The target was an anti-anti-sigma factor from Streptomyces.

Target sequence: MRTRGIWERALERAVREGEDVYYLELSALTFVDVAGAGALADAARNLGGQRRLVLDRPPDALPRILDLLWPGLPGIEVRTS

Starting nanobody (VHH), numbered sequentially along the chain: QVQLQESGGGLVQSGGSLRLSCAASRNISSFYSIGWYRQAPGNQRELVASITSGGSTNYVDSVKGRFTISRDIAENTVYLQMNSLNPEDTAVYYCKGREAEEYFFLGYWGKGTQVTVSS

Modelled complex:
């Protein structure tokens, strides 16, 4: 199952709208695969300057996949609470 | 860029009242909900009250009966009427818009307005 599509439109829109920090509330999300994590990694790489994606209460697998496959990826902050 | 601008904070004596305003740069009905949060020094930011696009409201127990959230769609503004204030209500108050996506929400924060309640 691929989860890339769950946020690609929203991320493209959020990046275009120009907030310094983009807050994604992920507590209702139950599953993310590698393709979904890759979409977040791509969005973070396409951020400019000091802009950040904040992942609020993501499914546990997401930070683990990002650390494994995109180590040292700038522009992403994970919050568990 | 979505902008939320709070105003109406200030210094007030215990037992007093303040009305906070949150002006939005776009139609407030486009959000799933808009809410007020507060953060006292050394604490985590906590929900105070929220209102959905359909008009349903929610309050944390500590403010029920004292605070009222309301909105004016024509003015793109959400209000928090704060009555019977006490020193424990001292905090920076933030407006937050929540925009629904299919599987998650996007959050937008204002910069905050200080409320200080003296004894």
């Amino acid at each position: 199952m691929r989860t890339r599509g769950i946020w690609e439109r929203a991320l493209e829109r959020a990046v275009r709208e120009g907030e310094d920090v983009y807050y994604l509330e992920l507590s209702a999300l139950t599953f993310v695969d590698v393709a979904g994590a890759g979409a977040l990694a791509d969005a973070a790489r396409n951020l400019g300057g000091q802009r950040r994606l904040v992942l609020d209460r993501p499914p546990d697998a997401l930070p683990r996949i990002l650390d494994l496959l995109w180590p040292g990826l700038p522009g992403i902050e994970v919050r568990t609470s | 860029q979505v902008q939320l601008q709070e105003s109406g904070g200030g210094l007030v004596q215990s037992g007093g009242s303040l009305r906070l305003s949150c002006a939005a740069s776009r139609n407030i009905s486009s959000f799933y909900s808009i809410g007020w949060y507060r953060q006292a020094p050394g604490n985590q930011r906590e929900l105070v009250a929220s209102i959905t696009s359909g008009g349903s409201t929610n309050y944390v127990d500590s403010v029920k009966g004292r605070f009222t959230i309301s909105r004016d769609i024509a003015e793109n503004t959400v209000y928090l009427q704060m009555n019977s204030l006490n020193p424990e209500d001292t905090a920076v108050y933030y407006c937050k818009g929540r925009e629904a996506e299919e599987y998650f929400f996007l959050g937008y924060w204002g910069k905050g307005t200080q409320v200080t309640v003296s004894s």

All structures and binding outcomes were computed by a predictive model, and none was measured experimentally.

The K96R+F104V+F105D variant was predicted to bind far worse than the starting design, which remained the parent. In the parent's CDR3, Lys96 formed a salt bridge with target Glu25, and Phe105 lay against the same glutamate while sharing a backbone hydrogen bond with it. Binder Phe104 sat among target Ile6, Trp7, Ala10, Leu24 and Leu26. The variant could not be placed reliably on the target. Valine may have underfilled this hydrophobic patch, and aspartate may have repelled Glu25, but the effects were not separable.

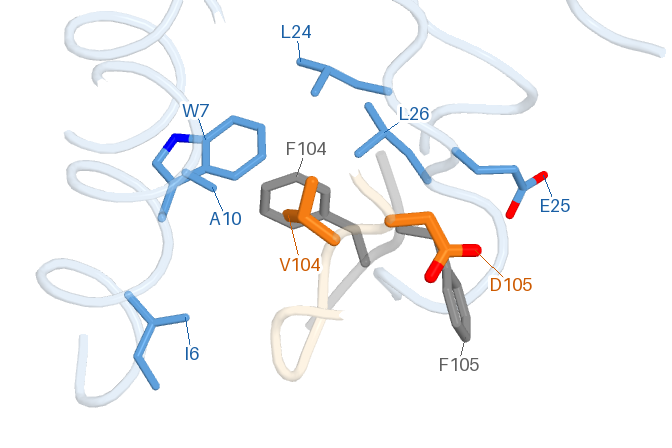
F104V and F105D near target Ile6, Trp7, Ala10, Leu24, Glu25 and Leu26, with old side chains in gray, new ones in orange and target residues in blue. Here and below, any dashes link polar atoms that lie close in one sampled model; only those that persist from model to model count as bonds in the text.

Relative to the parent, predicted binding deteriorated sharply with R98H+Y103H+Y108E, and the variant was discarded. In the parent's CDR3, Arg98 was paired with target Glu25, Tyr103 rested on target Ile6, and Tyr108 grazed target Glu17 and Glu19. No dependable binding geometry emerged for the variant. Histidine is shorter than arginine and mostly neutral, so it probably could not sustain the salt bridge, while binder Glu108 would have brought negative charge toward an already acidic surface.

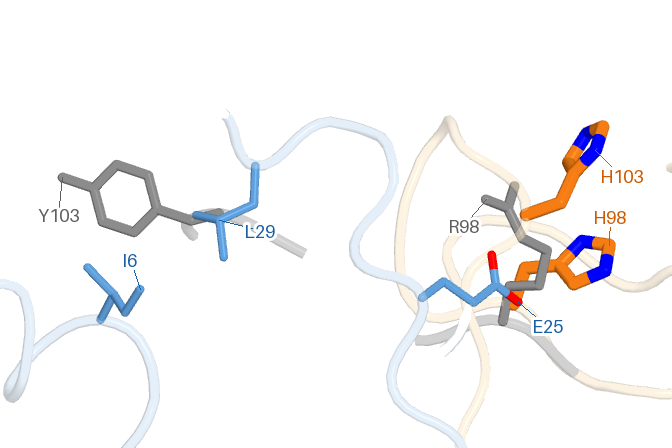
Y103H and R98H, superimposed on the parent's pose, with target Ile6, Glu25 and Leu29.

The F104Q variant showed greatly reduced binding in the model and was not retained. Binder Phe104 had bridged Ile6, Trp7 and Ala10 of the target helix and the nearby Leu24 and Leu26. Replacing this ring with a polar amide was enough to leave the complex without a well-defined arrangement, suggesting that the phenylalanine served as a hydrophobic anchor.

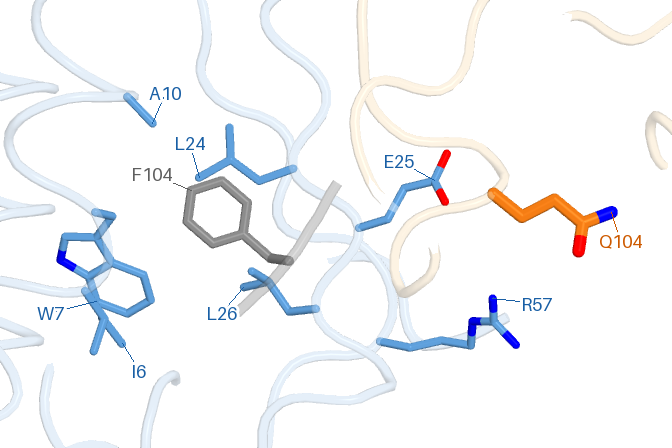
F104Q, superimposed on the parent's pose, with target Ile6, Trp7, Ala10, Leu24 and Leu26.

Following E99I+Y103K+F104R, the target was predicted to be bound far less well, and the parent was kept. The substitutions removed the salt bridge from binder Glu99 to target Arg13 and put positive charges in place of the CDR3 rings that had covered target Ile6 and its hydrophobic neighbors. The variant's position on the target was uncertain. Burying arginine at 104 was a plausible cause, in line with F104Q, although the other substitutions may have contributed.

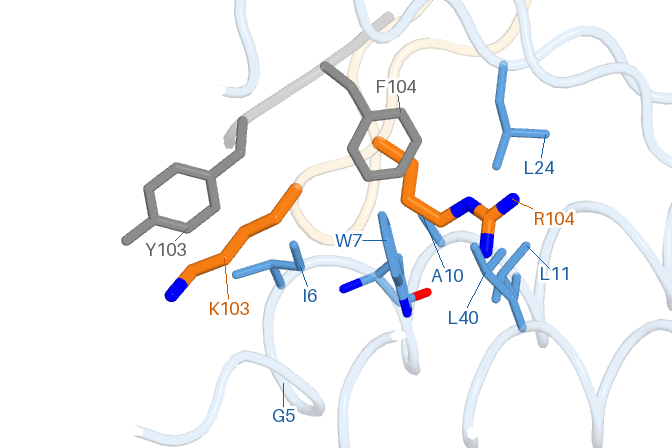
F104R and Y103K, superimposed on the parent's pose, with target residues including Ile6, Trp7, Ala10 and Leu24.

For G107T, the model indicated severely impaired binding, and the substitution was dropped. Gly107 of CDR3 had formed a backbone hydrogen bond with Tyr23 on a target strand. Threonine can in principle make the same bond, yet the variant had no reliable placement. Its hydroxyl may have been poorly accommodated beside the target's ring, but the contacts did not establish a cause.

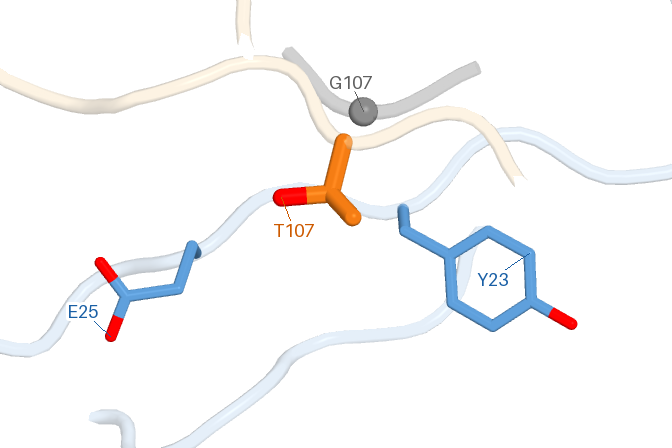
G107T with target Tyr23 and Glu25.

E99Q+E101M+F105Y was predicted to enhance affinity and became the parent. In CDR3, Glu101 had only brushed target Ala10 and Arg13, whereas Met101 settled against Ala10 and Ala14, a helical surface suited to a flexible, nonpolar side chain. Binder Tyr105 preserved both the backbone hydrogen bond and the packing with target Glu25. Binder Gln99 gave up the salt bridge to target Arg13 and found no stable partner.

Neighboring binder residues also gained contacts: Glu102 with target Ile6, Tyr103 with Trp7, and Phe104 with Leu11. More extensive nonpolar packing may have outweighed the lost salt bridge, although no single substitution could be credited.

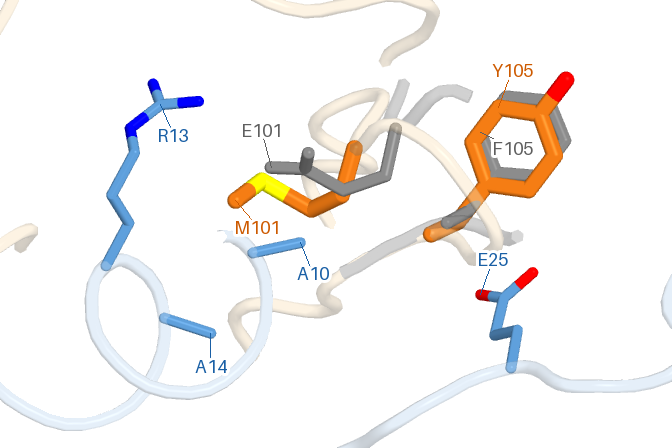
F105Y and E101M with target Ala10, Arg13, Ala14 and Glu25.

The E102Q+Y103I+L106P variant was predicted to bind far worse than this parent and was set aside. In the parent's CDR3, Glu102 touched target Ile6, Tyr103 covered Ile6 and Trp7, and Leu106 lay against Ala14 and Tyr22. The model could not settle on a complex for the variant. Proline was a plausible culprit, because it would have constrained the chain between binder residues 105 and 107, whose backbones bonded to the target strand, but it was not tested alone.

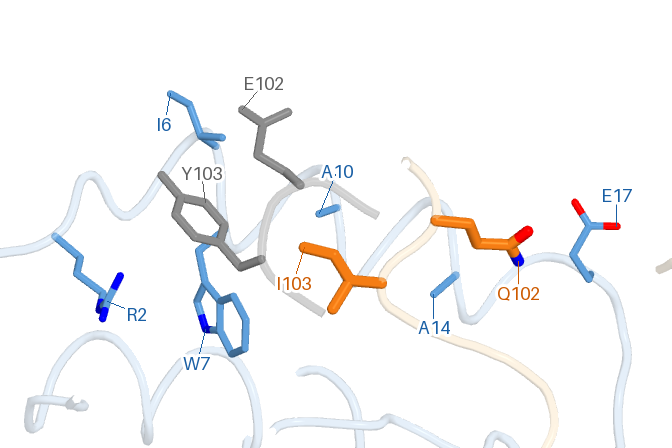
Y103I and E102Q, superimposed on the parent's pose, with target residues including Ile6, Trp7, Ala10 and Ala14.

With R26Y+F31Y+G107V, predicted binding improved, and the variant replaced the parent. In CDR1, Arg26 had lacked a stable partner, whereas Tyr26 lay against target Glu17 and hydrogen-bonded to it. Binder Tyr31, like the phenylalanine before it, made no persistent contact. Binder Val107 retained the backbone bond to target Tyr23 and added packing against that residue. Valine and threonine are similar in shape, so the contrast with G107T may have reflected a preference for a nonpolar side chain, although the surrounding sequence also differed.

Elsewhere, binder Gln99 gained a hydrogen bond to target Arg13, and binder Leu106 met target Ala10. Binder Gln1 and Val2 lost their contacts with target Glu19, as did binder Glu102 with target Ile6.

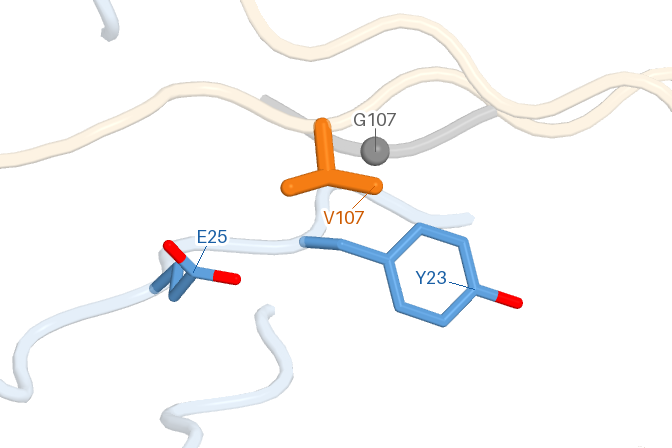
G107V with target Tyr23 and Glu25.

The Y103Q variant showed essentially unchanged binding in the model, so the parent was retained. Binder Tyr103 had contacted target Met1 and Ile6, while Gln103 lay against Leu29 in a target loop. Binder Tyr108 also gained packing and a hydrogen bond with target Tyr22. The exchange of contacts appeared roughly even, indicating that position 103 did not require an aromatic ring in this background.

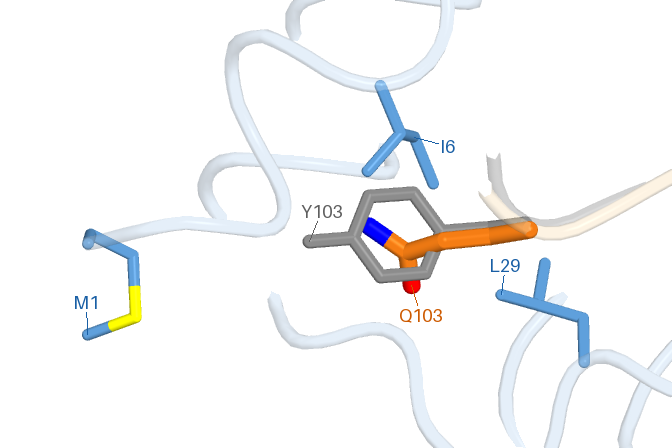
Y103Q with target Met1, Ile6 and Leu29.

After Y26N+Y103W+Y105E, the target was expected to be bound much more weakly, and the variant was rejected. Binder Tyr26 had packed and hydrogen-bonded with target Glu17, Tyr103 had contacted Met1 and Ile6, and Tyr105 had lain along Glu25. No trustworthy complex was obtained. Asparagine may have been too short to reach Glu17, and tryptophan too bulky at 103. As in the variant containing F105D, an acidic residue at 105 may also have repelled target Glu25.

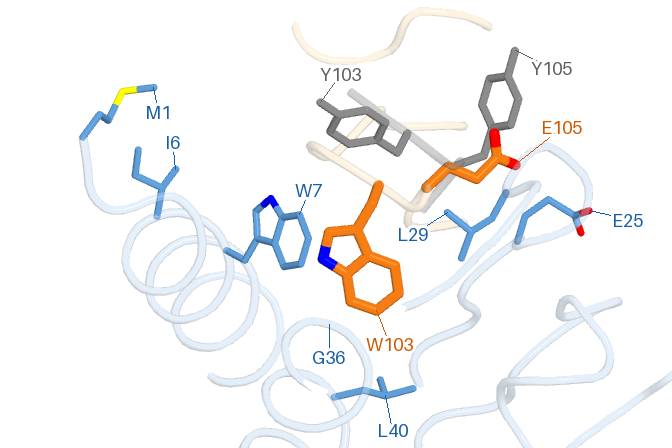
Y103W and Y105E with target residues including Met1, Ile6, Trp7, Glu25 and Leu29.

The model returned strongly impaired binding for Y103Q+Y105G+Y108R, which was not carried forward. The variant's placement was unresolved. Because Y103Q alone had been neutral, suspicion fell on the other substitutions. Glycine removed the binder ring that lay against target Glu25 and probably loosened the backbone there. Arginine replaced binder Tyr108, which in this parent packed against target Glu17 and hydrogen-bonded to it. Any charge attraction to Glu17 was evidently insufficient to rescue the combination.

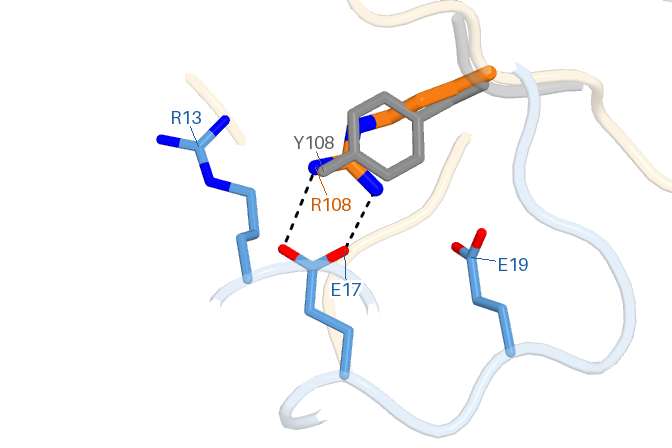
Y108R with target Arg13, Glu17 and Glu19.

Y108V was computed to be strongly affinity-reducing, and the parent stood. This substitution alone left the binder without a dependable position on the target. Valine lacks both the reach and the hydroxyl of tyrosine, so the loss of packing and hydrogen bonding between binder residue 108 and target Glu17 was a likely explanation.

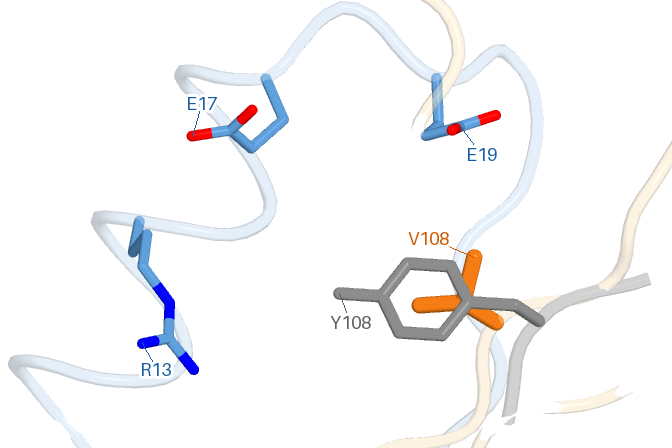
Y108V with target Arg13, Glu17 and Glu19.

The R98Q variant was predicted to bind far worse than the parent and was discarded. Arg98 of CDR3 had formed a salt bridge with target Glu25, whereas the shorter, uncharged Gln98 held no lasting contact. As the only substitution, it pointed to this charge pair as a major contributor to the modelled interface, consistent with the earlier variant containing R98H.

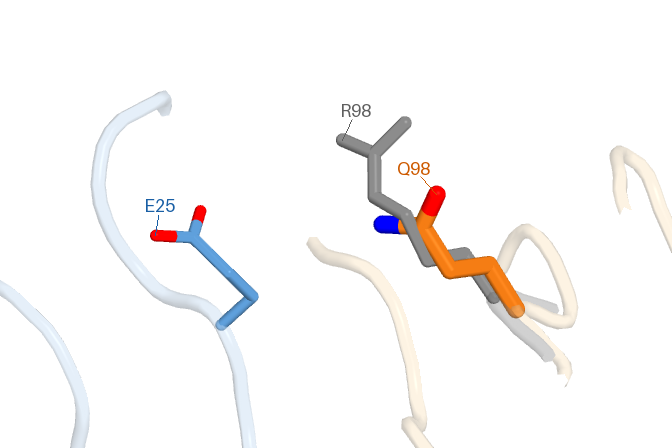
R98Q with target Glu25.

Predicted binding fell steeply with Y103G+Y105P+Y108I, leaving the parent in place. The substitutions removed the CDR3 tyrosines that had contacted target Met1 and Ile6, Glu25, and Glu17, respectively, and the model found no convincing complex. Proline has no backbone amide hydrogen and may have disrupted the pairing with target Glu25. Isoleucine at 108 probably shared the shortcomings of valine.

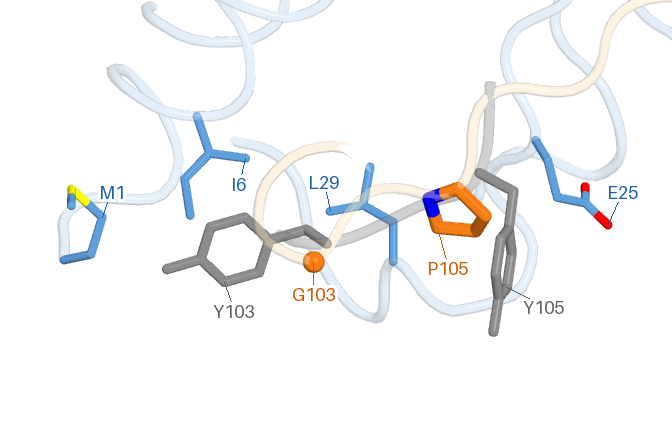
Y105P and Y103G with target Met1, Ile6, Glu25 and Leu29.

The I34M+A100P+Y103Q variant showed improved binding in the model and became the parent. Position 34 in CDR1 had no persistent target contact before or after substitution. In CDR3, Pro100 made slight contact with target Arg9 where alanine had made no stable contact, and Gln103 again exchanged target Met1 and Ile6 for Leu29. Binder Tyr26 gained packing against target Arg13. Since Y103Q had been neutral alone, the gain probably involved the other substitutions. Proline may have stiffened the loop in a favorable shape, but this was not isolated.

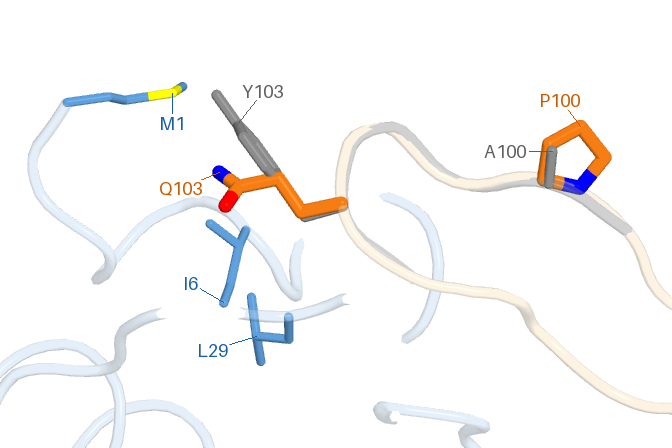
Y103Q and A100P with target Met1, Ile6 and Leu29.

Following Y32K, the target was predicted to be bound better than by the parent, and the substitution was kept. Neither tyrosine nor lysine at this CDR1 position made a stable contact with the target, so the contacts did not explain the improvement.

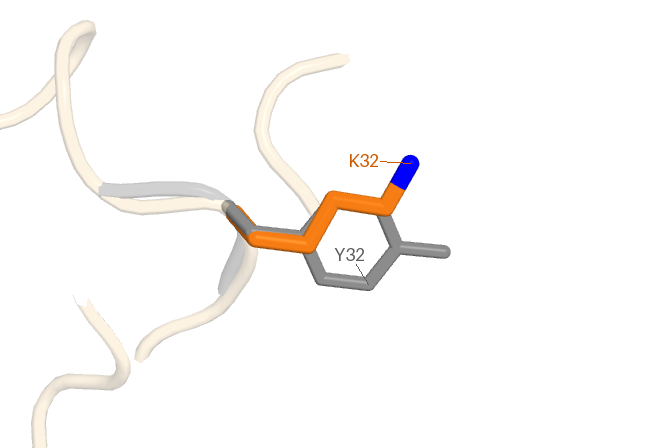
Y32K, with no target residue close enough to be drawn.

The best design overall carried R26Y+F31Y+Y32K+I34M+E99Q+A100P+E101M+Y103Q+F105Y+G107V. It was predicted to bind far better than the starting design, and its interface was modelled with confidence.

Final sequence: QVQLQESGGGLVQSGGSLRLSCAASYNISSYKSMGWYRQAPGNQRELVASITSGGSTNYVDSVKGRFTISRDIAENTVYLQMNSLNPEDTAVYYCKGRQPMEQFYLVYWGKGTQVTVSS

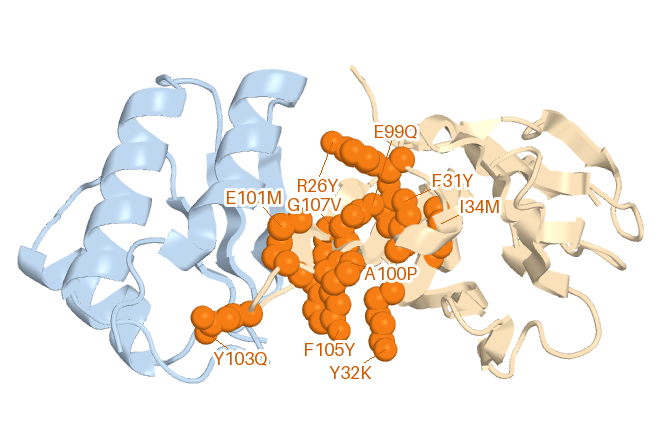
The whole final complex, with the target in pale blue, the binder in pale orange and side chains that differ from the start as orange spheres.

Overall, the predictions favored a CDR3 that paired with the target strand and covered the adjacent helix. The clearest preferences, each supported by a single substitution, were for binder Phe104 in the hydrophobic patch of target Trp7, Ala10, Leu24 and Leu26, binder Arg98 opposite target Glu25, and binder Tyr108 against target Glu17. Along the strand, the favored designs kept backbone hydrogen bonds from an aromatic residue at 105 to target Glu25 and from residue 107 to target Tyr23, against which binder Val107 and framework Trp109 also rested.

Along the helix, the best design placed nonpolar Met101 and Leu106 on target Ala10, Gln99 and Tyr26 at target Arg13, and Glu102 in a salt bridge with target Arg9. Binder Tyr26 also hydrogen-bonded to target Arg16 and Glu17. The individual contributions of these residues were not established. Position 103 accepted either tyrosine or glutamine.

The predictions disfavored a polar residue at 104, loss of the positive charge at 98, a small aliphatic residue at 108 and, in the starting background, threonine at 107. Acidic residues or glycine at 105, and proline at 105 or 106, also appeared best avoided, although these were seen only in combination with other substitutions.